Interviewer: The target is a ricin-type beta-trefoil lectin domain protein from Streptomyces.

Target sequence: MCLDVRGGTFSNGVDVITARCRAGAPAQQWRLDDMGLLHNAANPGYCMDARGSTGDGVGIWSCSAFGRAEGDNLVFSTDATGRIKPRIAPGYAVTSRSGGPGAPVAFGRTGPAAEQRWNEPTG

Starting minibinder: MKRRNLSKREKKIRRFRRVLREVFDYFDDLDDDEEFFVYLLALELYKSGKLSVKKVKKGLRKFKKMSEKEKKKVLKKLWRGKGFQFTLQ

Designer: Every structure here is a modeled complex, and every binding outcome is a prediction rather than a measurement.

Interviewer: Do the binder mutations Leu20His and Lys47Ile disrupt association with the target?

Designer: Yes, it is predicted to be badly disrupted. In helix 1, Leu20 rests against the target's Phe66 and Gly67. The more polar histidine leaves Phe66 for target Ser64 and a hydrogen bond to the Gly67 backbone, and the binder repositions. In helix 2, Ile47 cannot keep lysine's salt bridge to target Asp34. Either loss could matter.

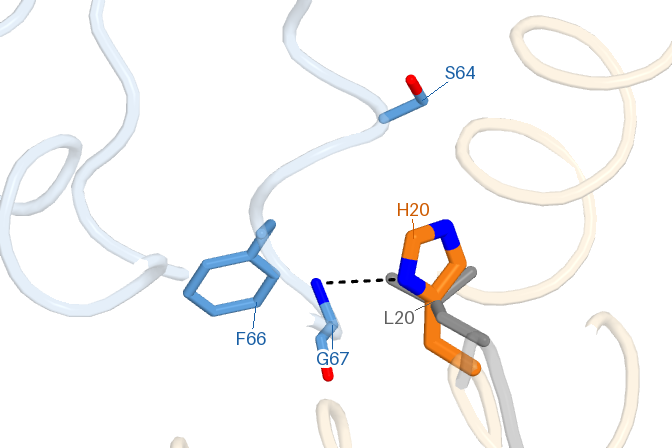
Leu20His, with the old side chain gray, the new one orange, and target Ser64, Phe66 and Gly67 blue. Dashes in these pictures mark polar contacts in a single prediction; the text follows the consensus of the predictions, so the two can differ.

Interviewer: Back on the starting design, do Leu20Asp and Arg80Lys leave affinity intact?

Designer: No, predicted affinity drops sharply. Lys80, in helix 4, preserves the backbone hydrogen bond to target Arg31, but Asp20 loses target Phe66 and only grazes Gly67. A short, charged side chain probably suits that nonpolar surface poorly. The binder's Lys47 also loses its salt bridge.

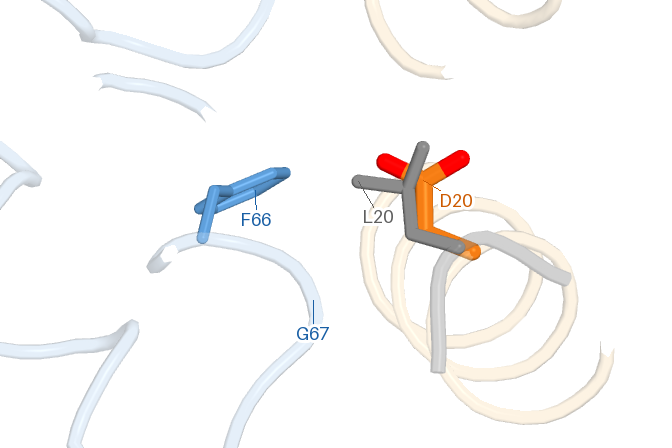
Leu20Asp beside target Phe66 and Gly67.

Interviewer: Would Ile13Leu and Arg17Leu, both in helix 1, tighten or loosen the grip?

Designer: Loosen it greatly, by prediction. Arg17 forms a salt bridge with target Asp72, hydrogen-bonds to the backbone of Phe66 and Arg68, and lies against Phe66 and Gly71. Leucine has no polar group and retains only the nonpolar contact with Phe66. Leu13 also loses target Met35.

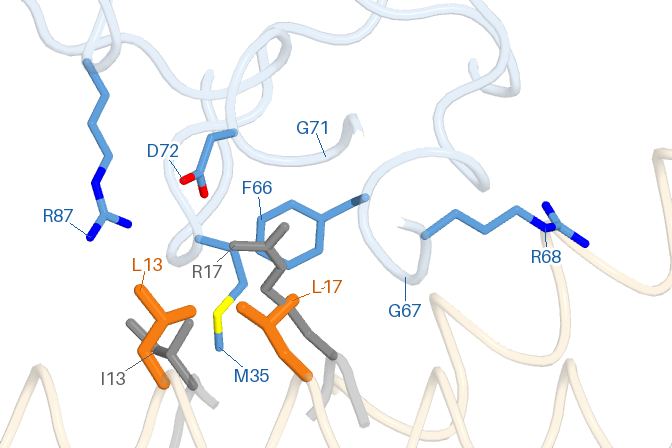
Arg17Leu and Ile13Leu near target Met35, Phe66, Arg68 and Asp72.

Interviewer: Would Phe16Met and Asp32Gln hurt how this binder sticks?

Designer: No, they are predicted to help, and this variant becomes the best design so far. Met16, in helix 1, covers target Met35 and Phe66 as phenylalanine does. In helix 2, Gln32 trades aspartate's hydrogen bond to target Tyr46 for packing against that ring, and hydrogen-bonds to target Ser62 and the Gly45 backbone. Its longer reach and ability to donate hydrogen bonds may help, though neither mutation is tested alone. Binder Glu10 also gains a salt bridge to target Arg87.

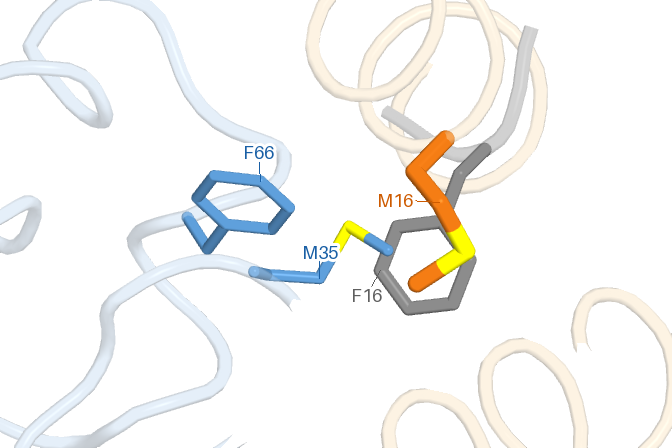
Phe16Met beside target Met35 and Phe66.

Interviewer: Does adding Lys2Phe, Arg3Phe and Trp79Tyr disrupt association?

Designer: No, predicted association is essentially unaffected, and they are not kept. Positions 2 and 3 lie in a loop with no lasting target contact, before or after. In helix 4, Tyr79 meets target Arg31, His39 and Pro44 just as tryptophan does, so a smaller aromatic ring seems sufficient.

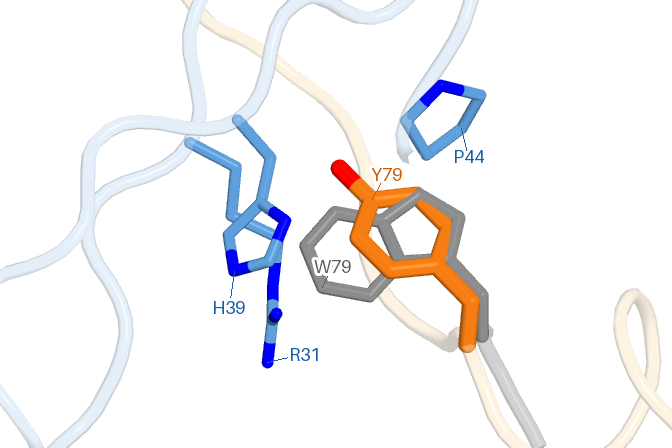
Trp79Tyr with target Arg31, His39 and Pro44.

Interviewer: Do Lys12Ser, Leu43Met and Phe86His leave affinity intact?

Designer: Predicted affinity actually increases, making this the best design so far. In the binder's terminal strand, Phe86 pairs with the backbone of target Leu3 and sits among hydrophobic residues including Trp30, Leu38 and Trp118. His86 instead pairs with target Leu32 and touches Thr78, as the binder settles differently. Binder Gln85 also pairs with Leu32, and Lys82 gains a salt bridge to target Asp33.

Meanwhile Ser12, in helix 1, gives up a hydrogen bond to target Asp34, and Met43, in helix 2, keeps target Met35 but loses Asp33. The new strand pairing may outweigh those losses, but the three mutations share the credit.

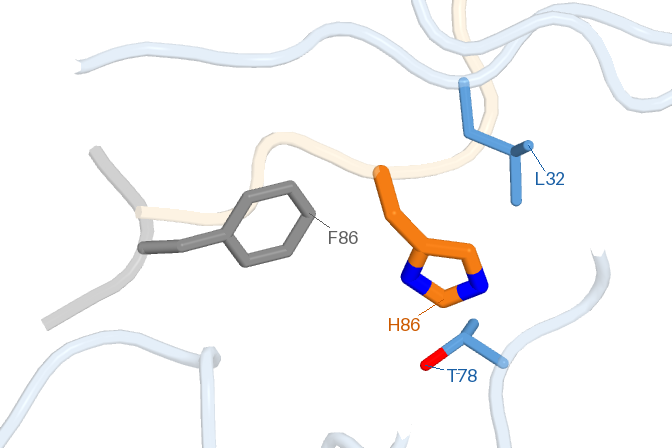
Phe86His by target Leu32 and Thr78, with the old binder laid onto the new pose.

Interviewer: From there, would Phe36Leu, His86Phe and Gln89Val tighten or loosen the grip?

Designer: Loosen it, the prediction says. Phe86 returns to target Leu3 and its hydrophobic neighbors, while binder residue 89 switches its backbone pairing from target Leu3 and Trp118 to Arg117. Leu36, in helix 2, still covers target Pro44 and Gly45. This suggests that the strand's overall arrangement matters more than burying one ring.

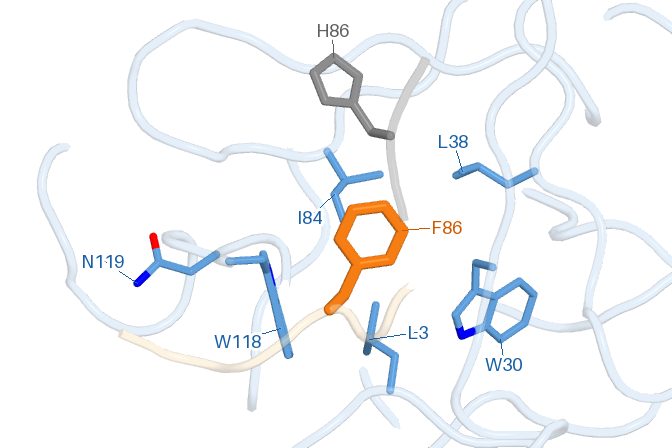
His86Phe among target Leu3, Trp30, Leu38 and Trp118, with the old binder laid onto the new pose.

Interviewer: Would Ser12Thr and Tyr39Ser hurt how the binder sticks?

Designer: Yes, they are predicted to hurt a lot. Tyr39, in helix 2, lays its ring against target Leu37, His39 and Phe66 and hydrogen-bonds to Asp33. Serine is too short for that and merely brushes target Ser64. Thr12 makes fuller contact with target Met35, so the missing tyrosine is the likelier cause.

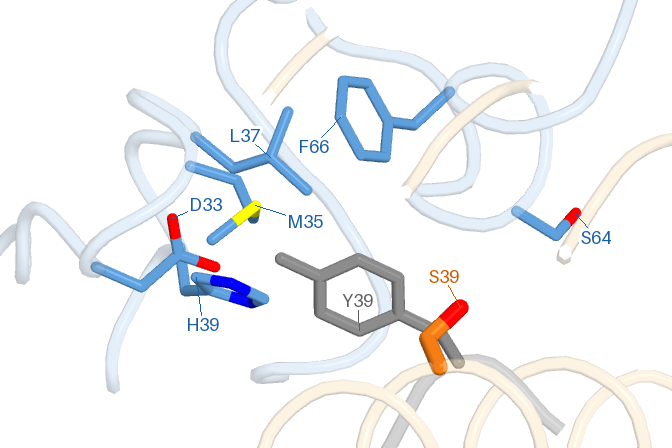
Tyr39Ser with target Asp33, Leu37, His39 and Phe66.

Interviewer: Do Arg17Lys, Gln85Glu and Leu88Asp disrupt association?

Designer: Yes, modeled association is disrupted. Lys17 keeps the salt bridge to target Asp72 but not arginine's hydrogen bonds to the backbone. In the strand, Glu85 and Asp88 both come away from the target, losing their pairing with its Leu32 and Trp30. Aspartate is also a poor chemical substitute for leucine against target Ile84 and Trp118. Both regions may contribute.

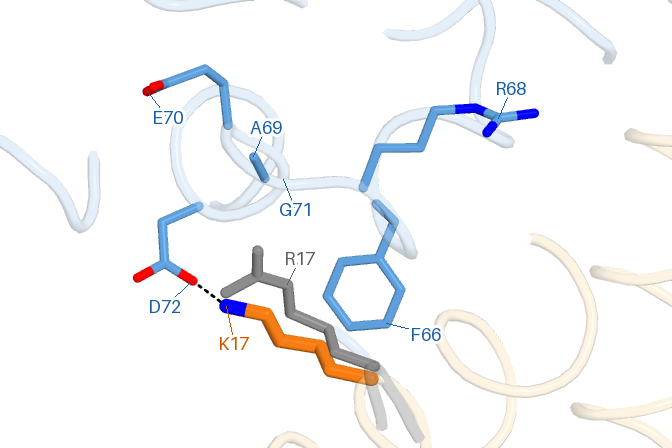
Arg17Lys near target Phe66, Arg68, Ala69 and Asp72.

Interviewer: Is affinity intact with Arg17Gln, Phe36Ala and Met43Val?

Designer: No, computed affinity drops. Gln17 hydrogen-bonds to target Phe66 and Asp72, but being neutral, it forms no salt bridge. Ala36 largely withdraws from target Pro44 and Gly45, and Val43 loses target Met35. All three side chains are shorter, so lost reach is a plausible common theme.

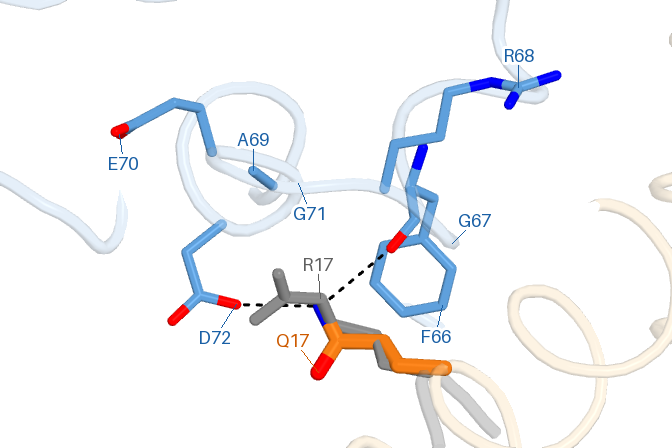
Arg17Gln beside the target stretch from Phe66 to Asp72.

Interviewer: Would Ser12Trp, Met43Gln and Thr87Tyr tighten or loosen the grip?

Designer: They are expected to loosen it. Each adds contact locally: Trp12 with target Asp34 and Met35, Gln43 through a hydrogen bond to target Asp33, and the strand's Tyr87 with target Gln29 and Arg31. However, binder Tyr46 loses target Met35, and binder Gln85 loses its pairing with target Leu32. The added bulk may unsettle neighboring interactions.

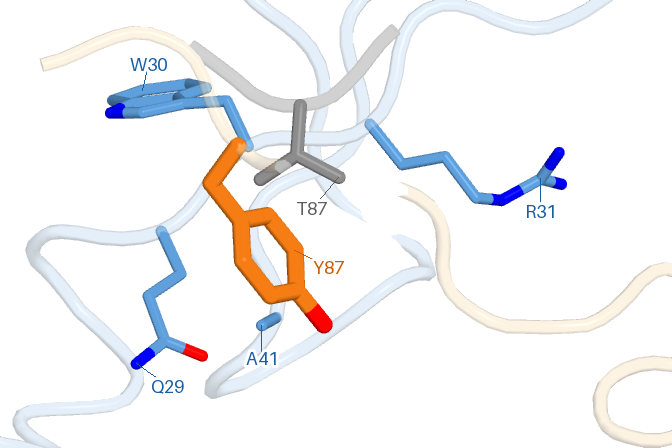
Thr87Tyr with target Gln29, Trp30 and Arg31.

Interviewer: Would Arg9Tyr and Thr87Leu hurt binding?

Designer: No real effect is predicted, so the best design so far stands. Both original residues only skim the target. Tyr9, in helix 1, gains packing and a hydrogen bond at target Met35, while Leu87 makes no lasting contact. Binder Lys82 loses its salt bridge, perhaps offsetting the gain.

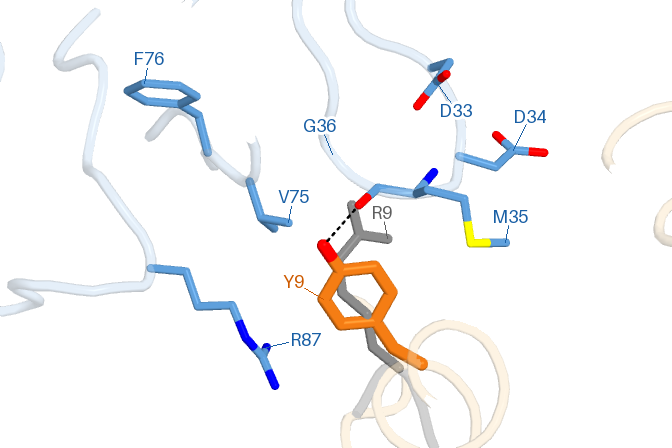
Arg9Tyr near target Asp34, Met35, Gly36 and Phe76.

Interviewer: Do Ser12Lys and Ile13Leu disrupt association?

Designer: No, predicted association is about the same, and neither is kept. Lys12 regains its hydrogen bond to the backbone of target Asp34, and Leu13 touches target Met35 as well as Phe66, though some contacts elsewhere fade. Since Leu13 is tolerated here, Arg17Leu looks the likelier cause of the drop when those two are paired.

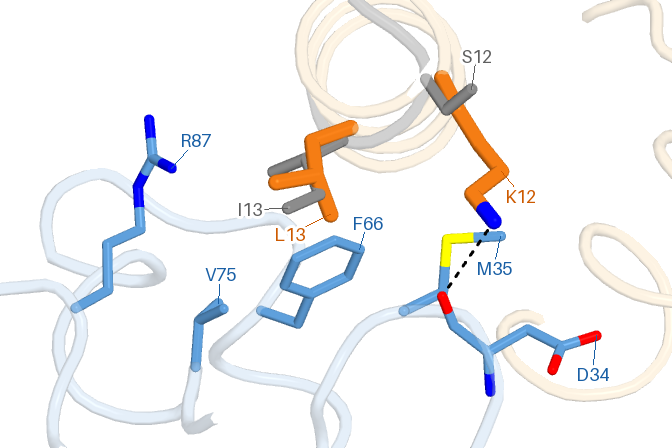
Ile13Leu and Ser12Lys with target Asp34, Met35 and Phe66.

Interviewer: Do Arg17Asp and Gln32Met leave affinity intact?

Designer: No, predicted affinity falls steeply. Asp17 hardly reaches the target, giving up arginine's hydrogen bonds and salt bridge. Met32 still leans on target Tyr46 but cannot replace glutamine's hydrogen bonds to Gly45 and Ser62. Losing polar anchors on both helices probably explains the fall.

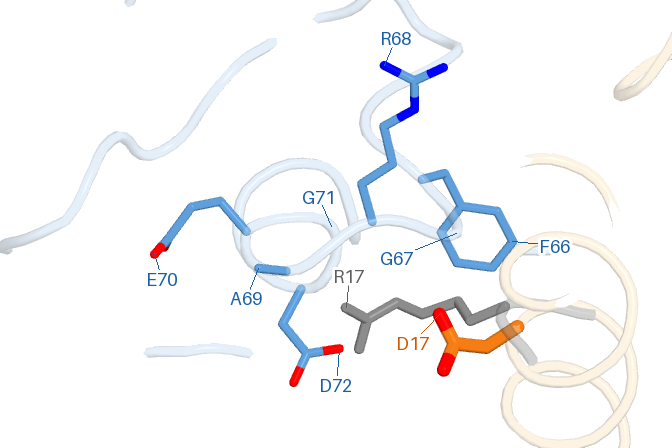
Arg17Asp near target Phe66, Gly67, Arg68 and Asp72.

Interviewer: Would Lys47Gln and Gly83Met tighten or loosen the grip?

Designer: Likely neither, by prediction, so they are not carried forward. Gln47 replaces the salt bridge to target Asp34 with a hydrogen bond, suggesting that a neutral polar partner is enough. Binder loop position 83 goes from grazing target Asp33 to having no stable contact.

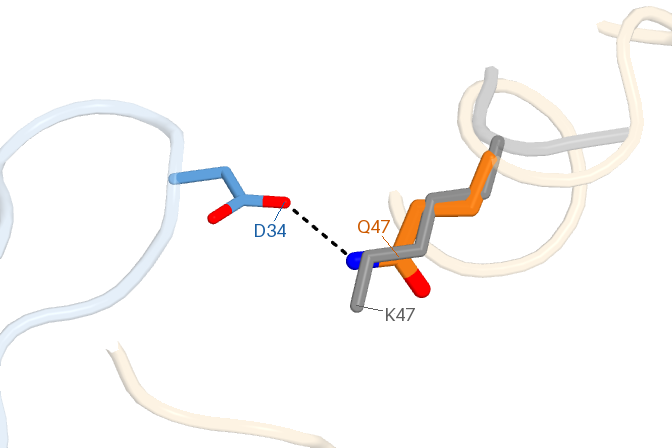
Lys47Gln beside target Asp34.

Interviewer: Would Leu20Phe, Glu35Asn and Phe84Tyr hurt how the binder sticks?

Designer: Yes, they are predicted to hurt severely. Phe20 still meets target Phe66 and Gly67, but the binder moves and its Tyr39 loses Phe66. In helix 2, Asn35 lacks glutamate's hydrogen bond to target Ser64 and salt bridge to Arg68. In the loop, Tyr84 retains little of phenylalanine's contact with target Arg31. These effects cannot be separated.

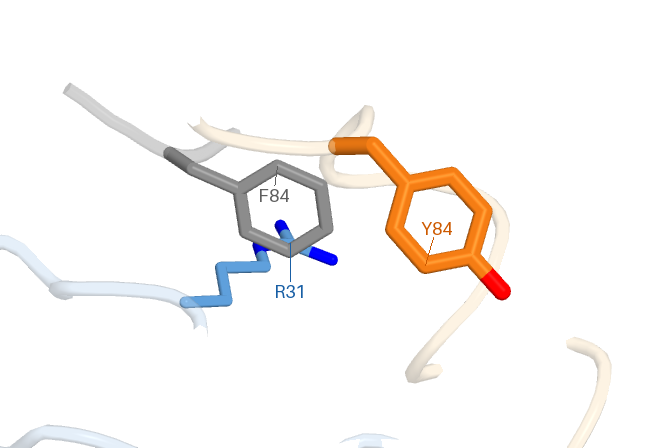
Phe84Tyr by target Arg31, with the old binder laid onto the new pose.

Interviewer: Do Glu10Asp, Ile13Val and Arg17Glu disrupt association?

Designer: Yes, predicted association weakens. Along helix 1, Asp10 preserves the salt bridge to target Arg87, and Val13 keeps target Phe66 while adding Met35 and Arg87. Glu17 loses arginine's hydrogen bonds and brings a negative charge near target Asp72, making it the main suspect.

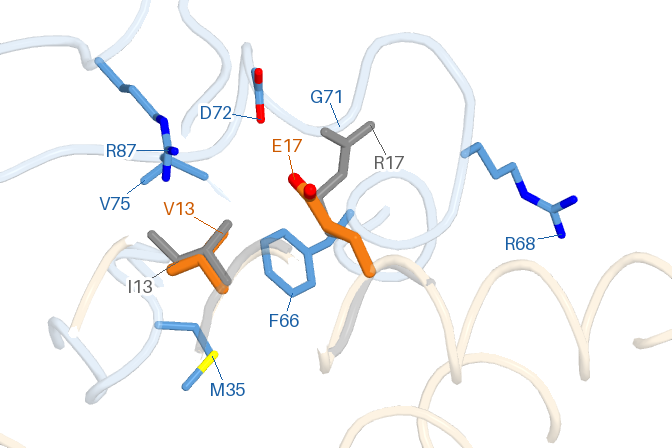
Arg17Glu and Ile13Val with target Met35, Phe66, Asp72 and Arg87.

Interviewer: Do Arg9Glu and Phe24Tyr leave affinity intact?

Designer: Yes, predicted affinity is intact, though no better, so neither is kept. Glu9 gives up only marginal contacts. Tyr24, in helix 1, lies against target Ser64, Gly67 and Arg68 as phenylalanine does, so the extra hydroxyl seems to matter little.

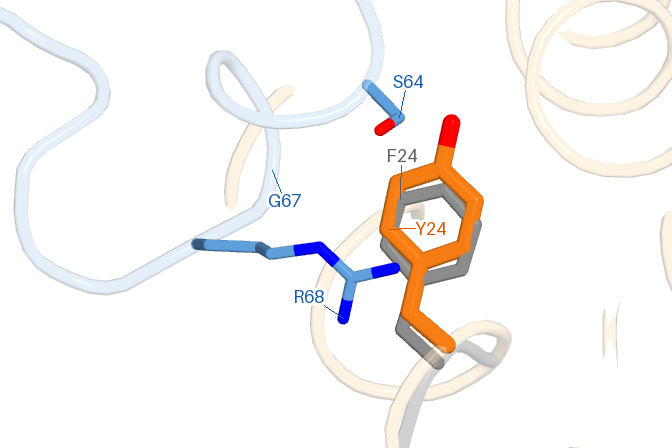
Phe24Tyr with target Ser64, Gly67 and Arg68.

Interviewer: Would Arg17Asn and Tyr39Phe tighten or loosen the grip?

Designer: Loosen it considerably, in the prediction. Asn17 keeps only a hydrogen bond to the backbone of target Phe66. Phe39 stays against target Leu37 and His39, but loses Phe66 and, lacking a hydroxyl, the bond to Asp33. Binder Gln32 loses its hydrogen bonds too, so the hydroxyl's own worth remains uncertain.

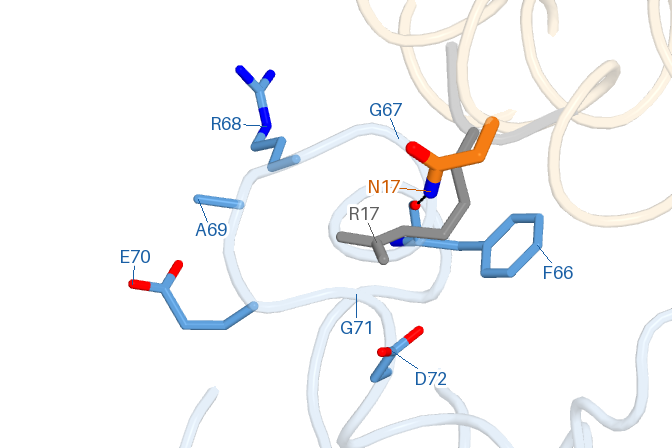
Arg17Asn beside the target stretch from Phe66 to Asp72.

Interviewer: Which design comes out best overall?

Designer: The one carrying Lys12Ser, Phe16Met, Asp32Gln, Leu43Met and Phe86His. It is predicted to bind better than the starting design, and its interface is modeled with confidence.

Final sequence: MKRRNLSKREKSIRRMRRVLREVFDYFDDLDQDEEFFVYLLAMELYKSGKLSVKKVKKGLRKFKKMSEKEKKKVLKKLWRGKGFQHTLQ

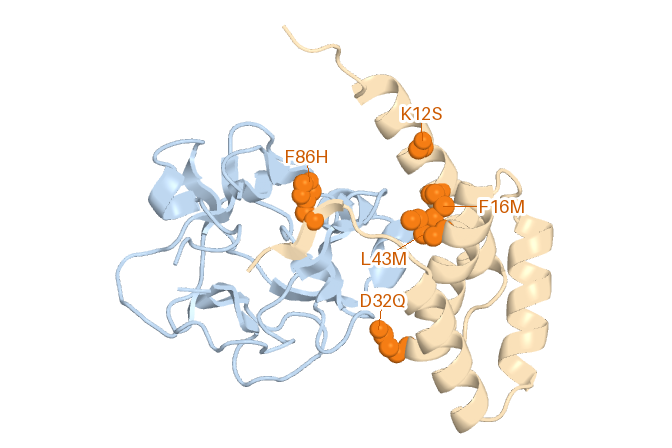
The final complex, with the target pale blue, the binder pale orange, and side chains that differ from the start as orange spheres.

Interviewer: What does this target want from a binder?

Designer: Because the mutations come in groups, each position's role is an inference. On helix 1, the predictions favor nonpolar side chains at 13, 16 and 20 around target Phe66, particularly leucine at 20, with an aromatic ring nearby at 24. Most consistently they favor Arg17, which combines reach, a positive charge for target Asp72 and hydrogen bond donors for the neighboring backbone. Every variant replacing it fares worse.

On helix 2, they favor Gln32 and Glu35 for polar contacts, Phe36 against target Pro44, Tyr39 for both packing and hydrogen bonding, and Met43 against target Met35. In the strand, they favor the arrangement seen with His86, paired along target Leu32 and Trp30, with hydrophobic Leu88 against target Ile84 and Trp118.

Binder positions 2, 3, 9 and 83 appear permissive, 24 and 79 accept tyrosine, and 47 accepts glutamine. The predictions argue against acidic residues at 17, 20 or 88, against small residues at 39, and against adding bulk at the expense of the strand's backbone pairing.